The starting design is a 116-residue nanobody, modelled against an archaeal polymerase beta nucleotidyltransferase domain-containing protein.

Target: MSLDYEKIVSNILKKEDYIILSYLFGSYARGDMNSLSDLDVGVLYASEIDSHRKYEHRLKLTGELAAACKINKIDIIDMEKSSVLLNYNIIKQGKILKSLDENKRIEFETMILSRYLDQKFHIERHNTLVLKSIASRGLV

Starting nanobody: QVQLVESGGGLVRTGGSLRLSCAASGSTVSKYSRKWYRQAPGLQREWIATIPEDGRAIYASSVEGRFTGSRENEETVYLYLNNLEPEDTAVYYCEVFDKETTVDYWGQGTQVTVSS

Co-folded model of the target and the binder:
């Protein structure tokens, strides 16, 4: 018998005033988790909370999730400080657990998509130049 | 029994101000975080502010800079609505989440109407 991890995590996040947006992602969002899988949760904090309090809060939240879900491996990602690629994957494939401010969510997701497409364009241009360089070396 | 009562709504002109209050009674939930929502006709209910047990209030982007929340005491919180616009016309609700029972409590709402 499996727990409804989406509902459990959502209910816990209702208690957390300074989390304004959150996603379940990874294997638990897909439903293909095993005993070695992390429970992966992305969060966006309100701008009014400082970095020290965010760190302490994530420690507390990790403990609460571990107890409620009976899972030892919890990974809580501060999406403000995460890579563009990770955030893109979270918003594309994750499940929304909490969204207090829908306008802010749309703005945030639009920003992530924009940054992802910009980064992808630069990587593709770089890879093309590298491939041309490799091909030219093969003439030697 | 937990009961929340909003008050302070009314008719005001564009650019005007109102103070809403939310009084909570019953048990330990009155000390928990108090949230303000609003609902305009035909729209979904919108979160506007959270006034936590302790710490700074937080606001939705649509009202930030114009609305200010404060806690008077365990029972009573206020929401100061400044520089009101016609788009702020809605029924304003307060809410408390009982984190022990996972039950939401809502007031019946107070109408705010902003005329041009």
């Amino acid at each position: 018998m499996s727990l409804d991890y989406e509902k459990i995590v959502s209910n816990i996040l209702k208690k957390e005033d300074y989390i304004i947006l959150s996603y379940l992602f990874g294997s638990y969002a897909r439903g293909d988790m095993n005993s070695l899988s992390d429970l992966d949760v992305g969060v966006l904090y309100a701008s009014e909370i400082d970095s020290h309090r965010k760190y302490e809060h994530r420690l507390k939240l990790t403990g609460e999730l571990a107890a409620a879900c009976k899972i030892n491996k919890i990974d809580i990602i501060d999406m403000e400080k995460s890579s563009v690629l990770l955030n893109y994957n979270i918003i594309k494939q994750g499940k929304i657990l909490k969204s207090l401010d829908e306008n802010k969510r749309i703005e945030f997701e639009t920003m992530i998509l924009s940054r992802y497409l910009d980064q992808k364009f630069h990587i593709e241009r770089h890879n093309t130049l590298v491939l041309k360089s490799i091909a030219s070396r093969g003439l030697v | 029994q937990v009961q929340l009562v909003e008050s302070g709504g009314g008719l005001v002109r564009t650019g005007g101000s109102l103070r809403l209050s939310c009084a909570a009674s019953g048990s330990t939930v009155s000390k928990y975080s108090r949230k303000w929502y609003r609902q305009a006709p035909g729209l979904q209910r919108e979160w506007i502010a959270t006034i936590p047990e302790d710490g700074r209030a937080i606001y939705a982007s649509s009202v930030e800079g114009r609305f200010t929340g404060s806690r008077e005491n365990e029972e009573t919180v206020y929401l100061y609505l400044n520089n009101l616009e016609p788009e702020d016309t809605a029924v304003y609700y307060c809410e408390v989440f009982d984190k022990e029972t996972t039950v939401d409590y809502w007031g019946q709402g107070t109408q705010v109407t902003v005329s041009s």

Residues are numbered sequentially along each chain, without an antibody scheme. All structures and binding effects here come from computation, and only experiments could confirm them.

The nanobody uses both loops and framework. In CDR3, Phe97 lies against target Lys14 and Lys15, while Asp104 pairs with Lys14. Ser33 of CDR1 and Thr50 of CDR2 meet target Asp17, and Ile58 rests on target Tyr18, Ala46 and Glu48. In the framework, Trp47 covers target Leu100 and Asp101, and Ser61 hydrogen-bonds to that aspartate. Each round modifies the best design so far, called the template.

Round 1 tries R56F+A57R in CDR2. Arg56 hydrogen-bonds through its backbone to target Tyr18, and Ala57 grazes target Glu48. Predicted affinity is essentially unchanged, so the template stays. Phe56 leans on target Ile49 and Arg53, Arg57 hardly reaches Glu48, and binder Asp54 now bonds to Tyr18. Binder Ile58 and Lys99 lose some packing, so gains and losses may cancel.

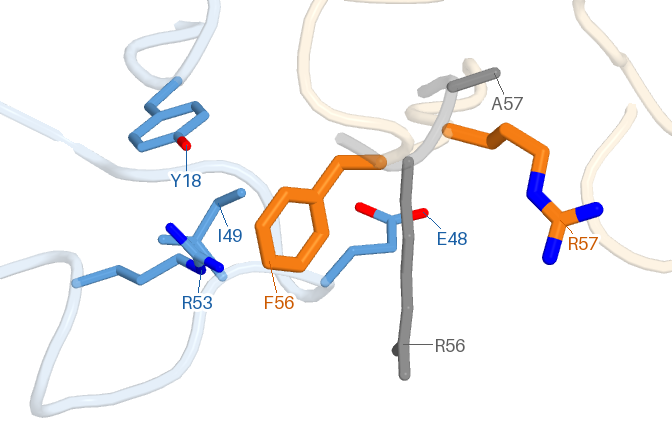
R56F+A57R beside target Tyr18, Glu48, Ile49 and Arg53, with old side chains in gray, new ones in orange and target residues in blue. The close-ups each come from a single predicted structure, whose polar contacts are dashed; the discussion ignores those that don't recur across predictions.

Round 2 makes F97L, replacing the ring that lies against target Lys14 and Lys15. The variant ranks better and becomes the template. Leu97 keeps contact with both lysines, and the backbone of binder Lys99 gains a hydrogen bond to Lys15. Lysine has a long hydrocarbon stem beneath its charged tip, and leucine may fit those stems while letting the loop settle more comfortably than a rigid ring does.

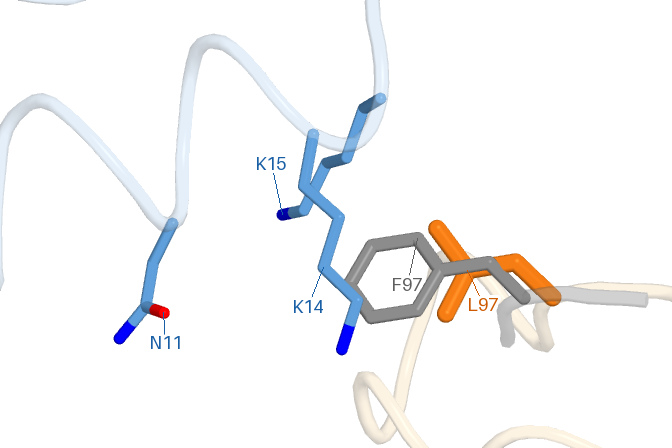
F97L with target Asn11, Lys14 and Lys15.

Round 3 brings T102N+D104T. Thr102 skims target Lys14 and Lys15, and Asp104 forms a salt bridge with Lys14. Predicted affinity increases, and both changes are carried forward. Asn102 lightly touches target Asn11 as well as the lysines, while Thr104 only brushes Lys14. These contacts do not readily explain the gain, although an exposed salt bridge can be worth little because water competes for both charges.

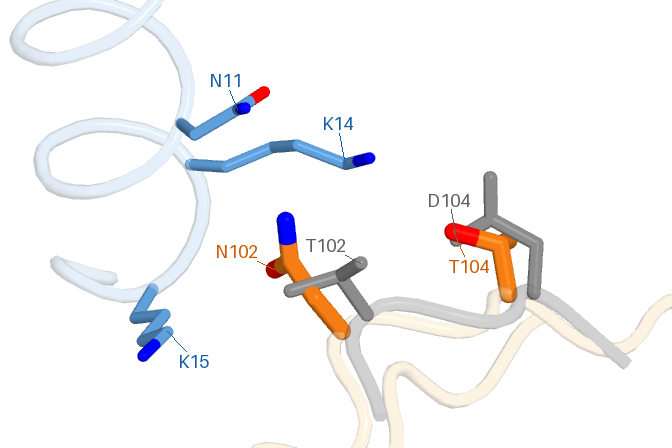
T102N+D104T near target Asn11, Lys14 and Lys15.

In round 4, L97H+T104I replaces the leucine resting on target Lys14 and Lys15 and the threonine at the edge of Lys14. The pair scores far below the template. His97 holds only Lys14, and Ile104 makes no lasting contact. A polar ring may suit the lysine stems poorly, though the two changes cannot be judged separately.

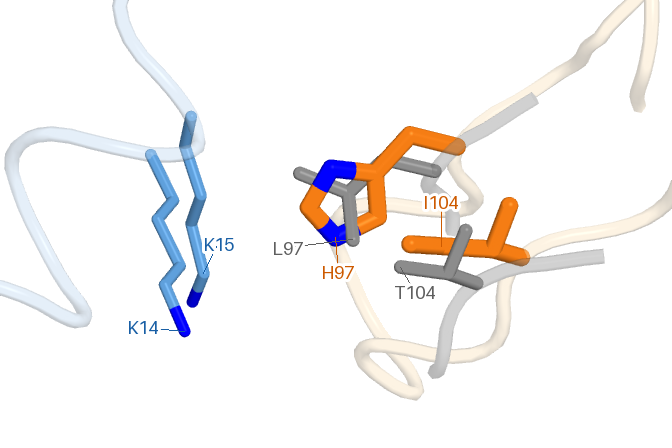
L97H+T104I alongside target Lys14 and Lys15.

Round 5 tests K35R+R56S. Binder Lys35 sits near the similarly charged target Lys98, and Arg56 has its backbone bond to target Tyr18. The combination is predicted to be severely damaging. The nanobody can no longer be placed reliably, so there are no new contacts to read. Arginine would preserve the charge repulsion at position 35 and add bulk, but the cause remains uncertain.

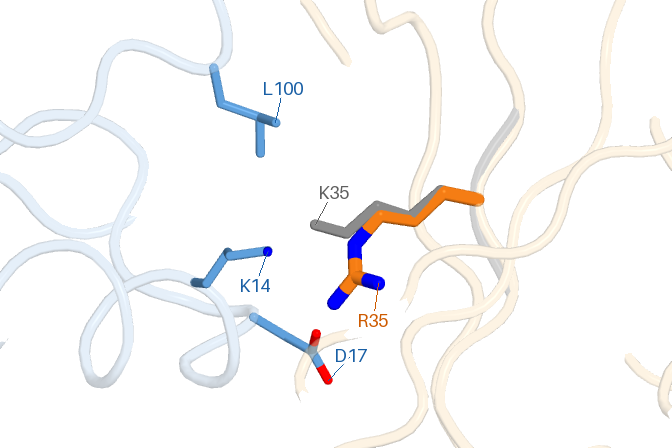
K35R laid onto the earlier design's pose, with target Lys14, Asp17 and Leu100.

Round 6 combines S33N+I58Y+T104Q. Ser33 hydrogen-bonds to target Asp17, Ile58 sits against target Tyr18, Ala46 and Glu48, and Thr104 just reaches target Lys14. This design ranks far worse, and its binding arrangement is unresolved. Every replacement is larger, so crowding at the closely engaged positions 33 and 58 is one possibility.

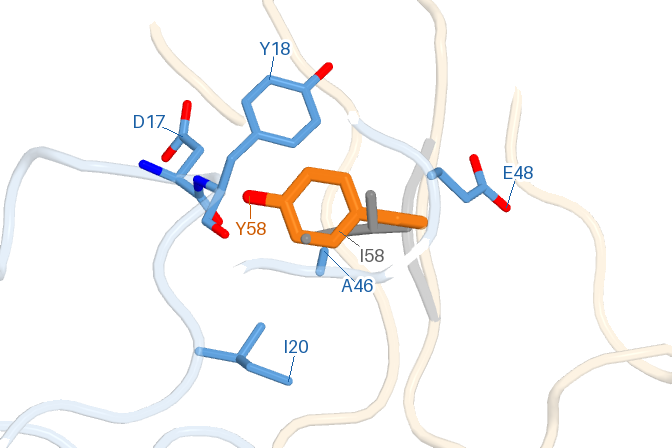
I58Y superimposed on the earlier pose, among target Asp17, Tyr18, Ile20, Ala46 and Glu48.

Round 7 makes the single change L97R, where leucine contacts target Lys14 and Lys15. Predicted affinity decreases sharply. Arg97 retains only Lys14, and binder Lys99 loses its packing on Lys15, its hydrogen bond to that residue's backbone, and a salt bridge it makes to target Asp17 in the template. A positive charge beside the target's lysines probably repels them and unsettles the neighboring loop.

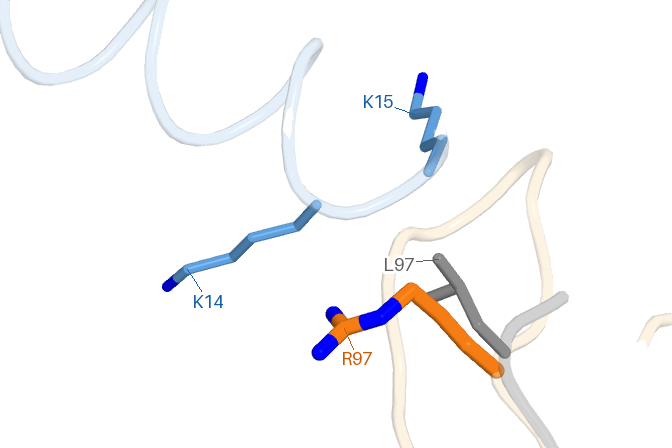
L97R next to target Lys14 and Lys15.

Round 8 turns to D54I, at an aspartate in glancing contact with target Tyr18. The change is predicted to be tolerated, with no clear gain, and is not kept. Ile54 stays just as peripheral, which may be why its chemistry matters little. Binder Pro52 loses its packing on Tyr18 and Lys99 its salt bridge to target Asp17, at no evident net cost.

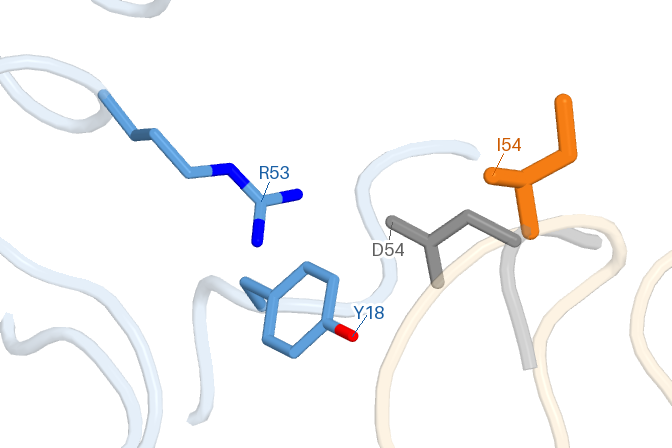
D54I with target Tyr18 and Arg53.

Round 9 applies D54S+R56Y+Y59D. Asp54 and Tyr59 lightly touch target Tyr18 and Glu48 respectively, while the Arg56 backbone bonds to Tyr18. The set is computed to be strongly unfavorable, and no dependable model of the complex emerges. Asp59 might be repelled by Glu48, but either accompanying change could also be responsible.

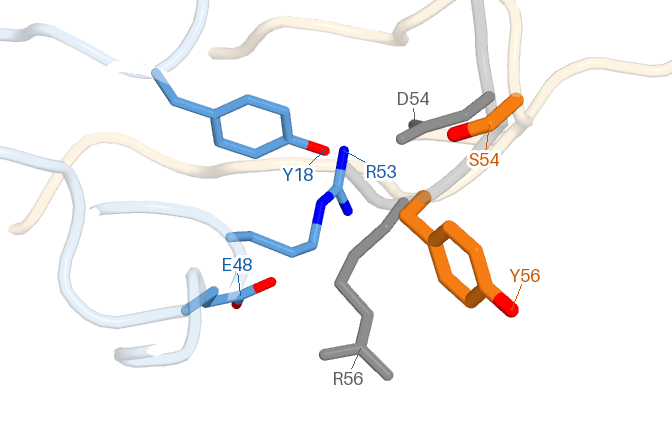
R56Y+D54S placed on the earlier pose, near target Tyr18, Glu48 and Arg53.

Round 10 introduces glycines with A57G+L97G. Ala57 lies at the fringe of target Glu48, and Leu97 spans target Lys14 and Lys15. The result scores far below the template. Gly57 remains marginal, and Gly97 has no stable contact. Hydrogen bonds from binder Arg56 to target Tyr18 and from Lys99 to the Lys15 backbone disappear, as does Ile58's packing on Glu48. Lost nonpolar surface and floppier loops could both contribute.

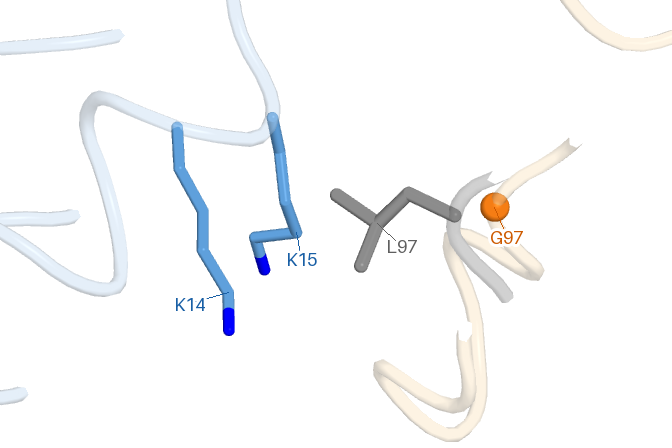
L97G beside target Lys14 and Lys15.

In round 11, S33G+R56K+L97N alters the serine bonded to target Asp17, the arginine whose backbone meets target Tyr18, and the leucine on the target's lysine pair. Predicted affinity decreases steeply, and the nanobody's placement becomes uncertain. Glycine lacks serine's hydroxyl, and asparagine is polar though close to leucine in size, so two parts of the interface may weaken at once.

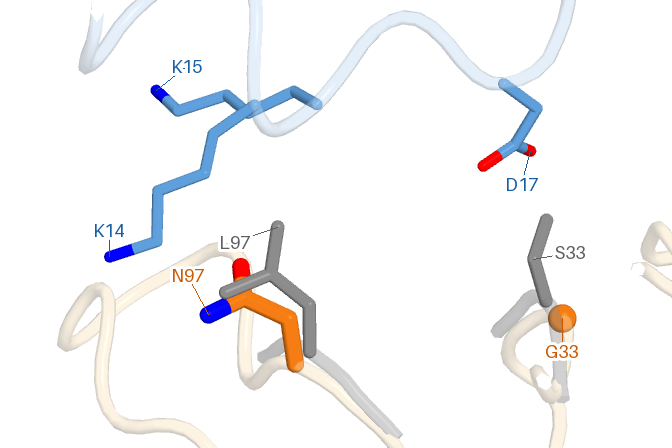
L97N+S33G overlaid on the earlier pose, with target Lys14, Lys15 and Asp17.

Round 12 tries P52T+D54E+Y59W. Pro52 rests on target Tyr18, Asp54 skims the same ring, and Tyr59 scarcely meets target Glu48. The trio is predicted to be advantageous and enters the template. Thr52 still sits on Tyr18, Glu54 has no persistent contact, and the Trp59 backbone hydrogen-bonds to Glu48. Binder Ile58 trades target Ala46 for Asp17, while Arg56 gives up its bond to Tyr18 and Lys99 its salt bridge to Asp17. Since the new bond uses the backbone, the benefit may come from CDR2 reseating as a whole, and no single change can claim it.

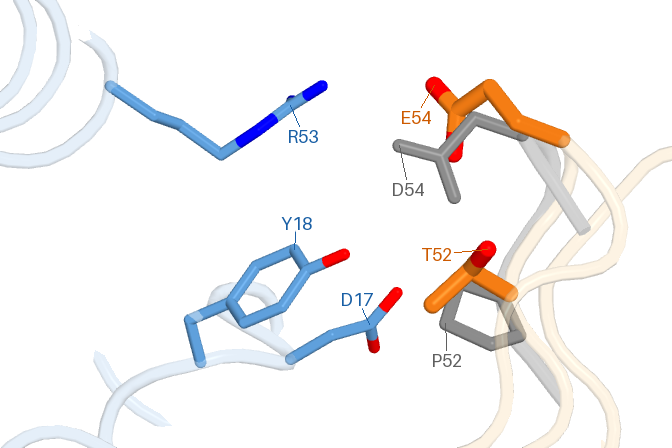
P52T+D54E near target Asp17, Tyr18 and Arg53.

Round 13 makes T50H+T52K+N102S. In this template, Thr50 and Thr52 lie against target Asp17 and Tyr18 respectively, and Asn102 hydrogen-bonds to target Asn11. The variant ranks far worse and yields no trustworthy binding geometry. Histidine and lysine may be too large for the space the threonines occupy, and serine may fall short of Asn11.

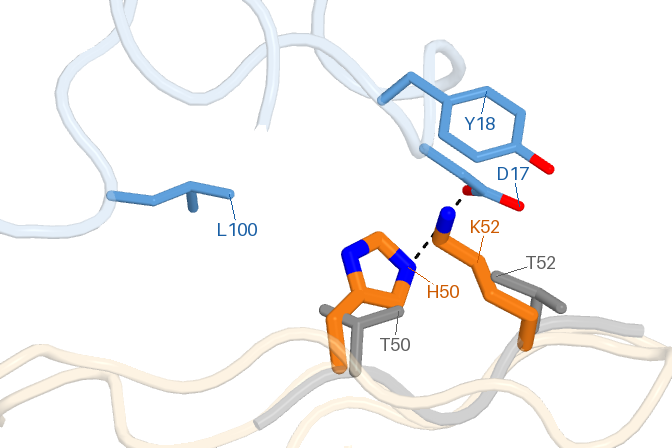
T52K+T50H with target Asp17, Tyr18 and Leu100.

Round 14 tests T50R alone, at the threonine touching target Asp17. It is computed to be highly unfavorable. Arg50 keeps that contact and adds a salt bridge to Asp17, but also approaches the positive target Lys98, while binder Glu54 ends up near the negative Asp17. Ile58 loses its packing on Asp17 and target Glu48, and the Trp59 backbone bond disappears. The long side chain seems to displace CDR2, costing more than the ion pair returns.

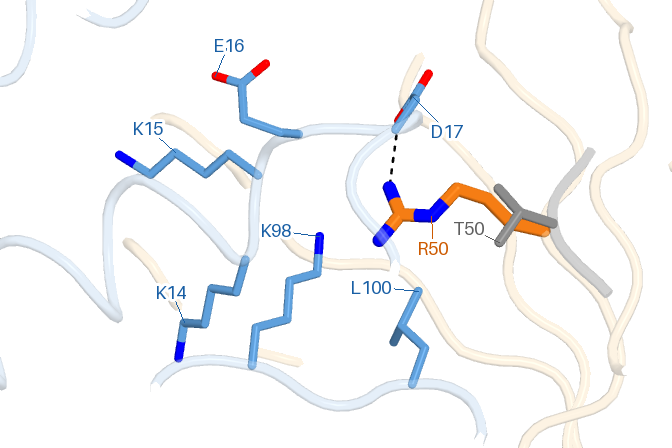
T50R among target Lys14, Lys15, Glu16, Asp17, Lys98 and Leu100.

Round 15 makes A57P, where alanine only grazes target Glu48. The variant scores level with the template, which stays in place. Pro57 is similarly marginal, and binder Lys99 loses its hydrogen bond to the target Lys15 backbone. The loop apparently accommodates proline's rigidity without profiting from it.

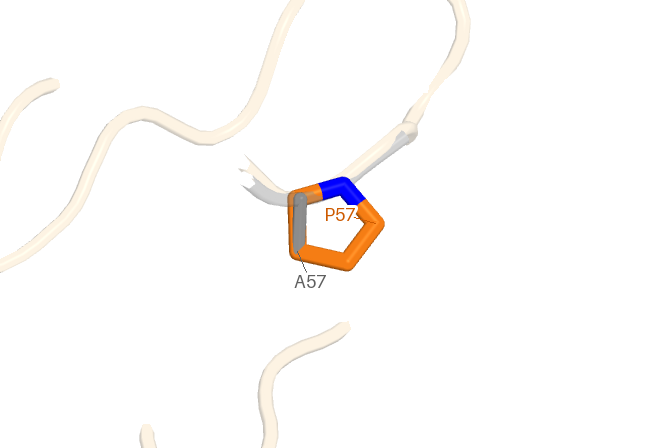
A57P, with no target residue close enough to be drawn.

The best design overall comes from round 12 and carries P52T+D54E+Y59W+F97L+T102N+D104T. It ranks far better than the start, and its interface is predicted with confidence.

Final nanobody: QVQLVESGGGLVRTGGSLRLSCAASGSTVSKYSRKWYRQAPGLQREWIATITEEGRAIWASSVEGRFTGSRENEETVYLYLNNLEPEDTAVYYCEVLDKETNVTYWGQGTQVTVSS

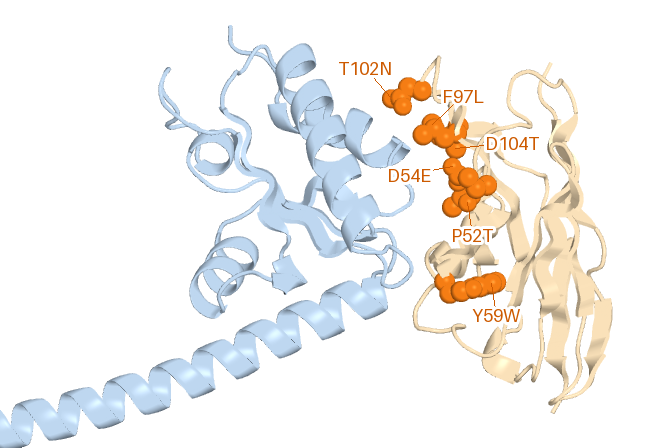
The whole final complex, with the target in pale blue, the binder in pale orange and side chains that differ from the start as orange spheres.

Against this target, the predictions favor a medium-sized nonpolar side chain at binder position 97, lying across target Lys14 and Lys15. Leucine does best among those tried, ahead of phenylalanine. Arginine is strongly disfavored, and histidine, asparagine and glycine appear only in combinations that rank poorly. Nearby, binder Lys99 and Asn102 supply hydrogen bonds to target Lys15 and Asn11, and a salt bridge from position 104 appears dispensable.

Around target Asp17, Tyr18 and Glu48, the models favor compact side chains and a close backbone fit: Ser33 for its hydroxyl, Thr50, Thr52 and Ile58 for packing, and Trp59 for its backbone bond. Framework Trp47 and Ser61 hold the target's Leu100 and Asp101 patch in both the starting and final models, though neither is tested by a change. Positions 54 and 57 are peripheral and accept quite different residues. The predictions argue against adding bulk near Asp17, stripping away the packing on the lysine stems, and placing new positive charge beside the target's lysines, even when it offers a salt bridge.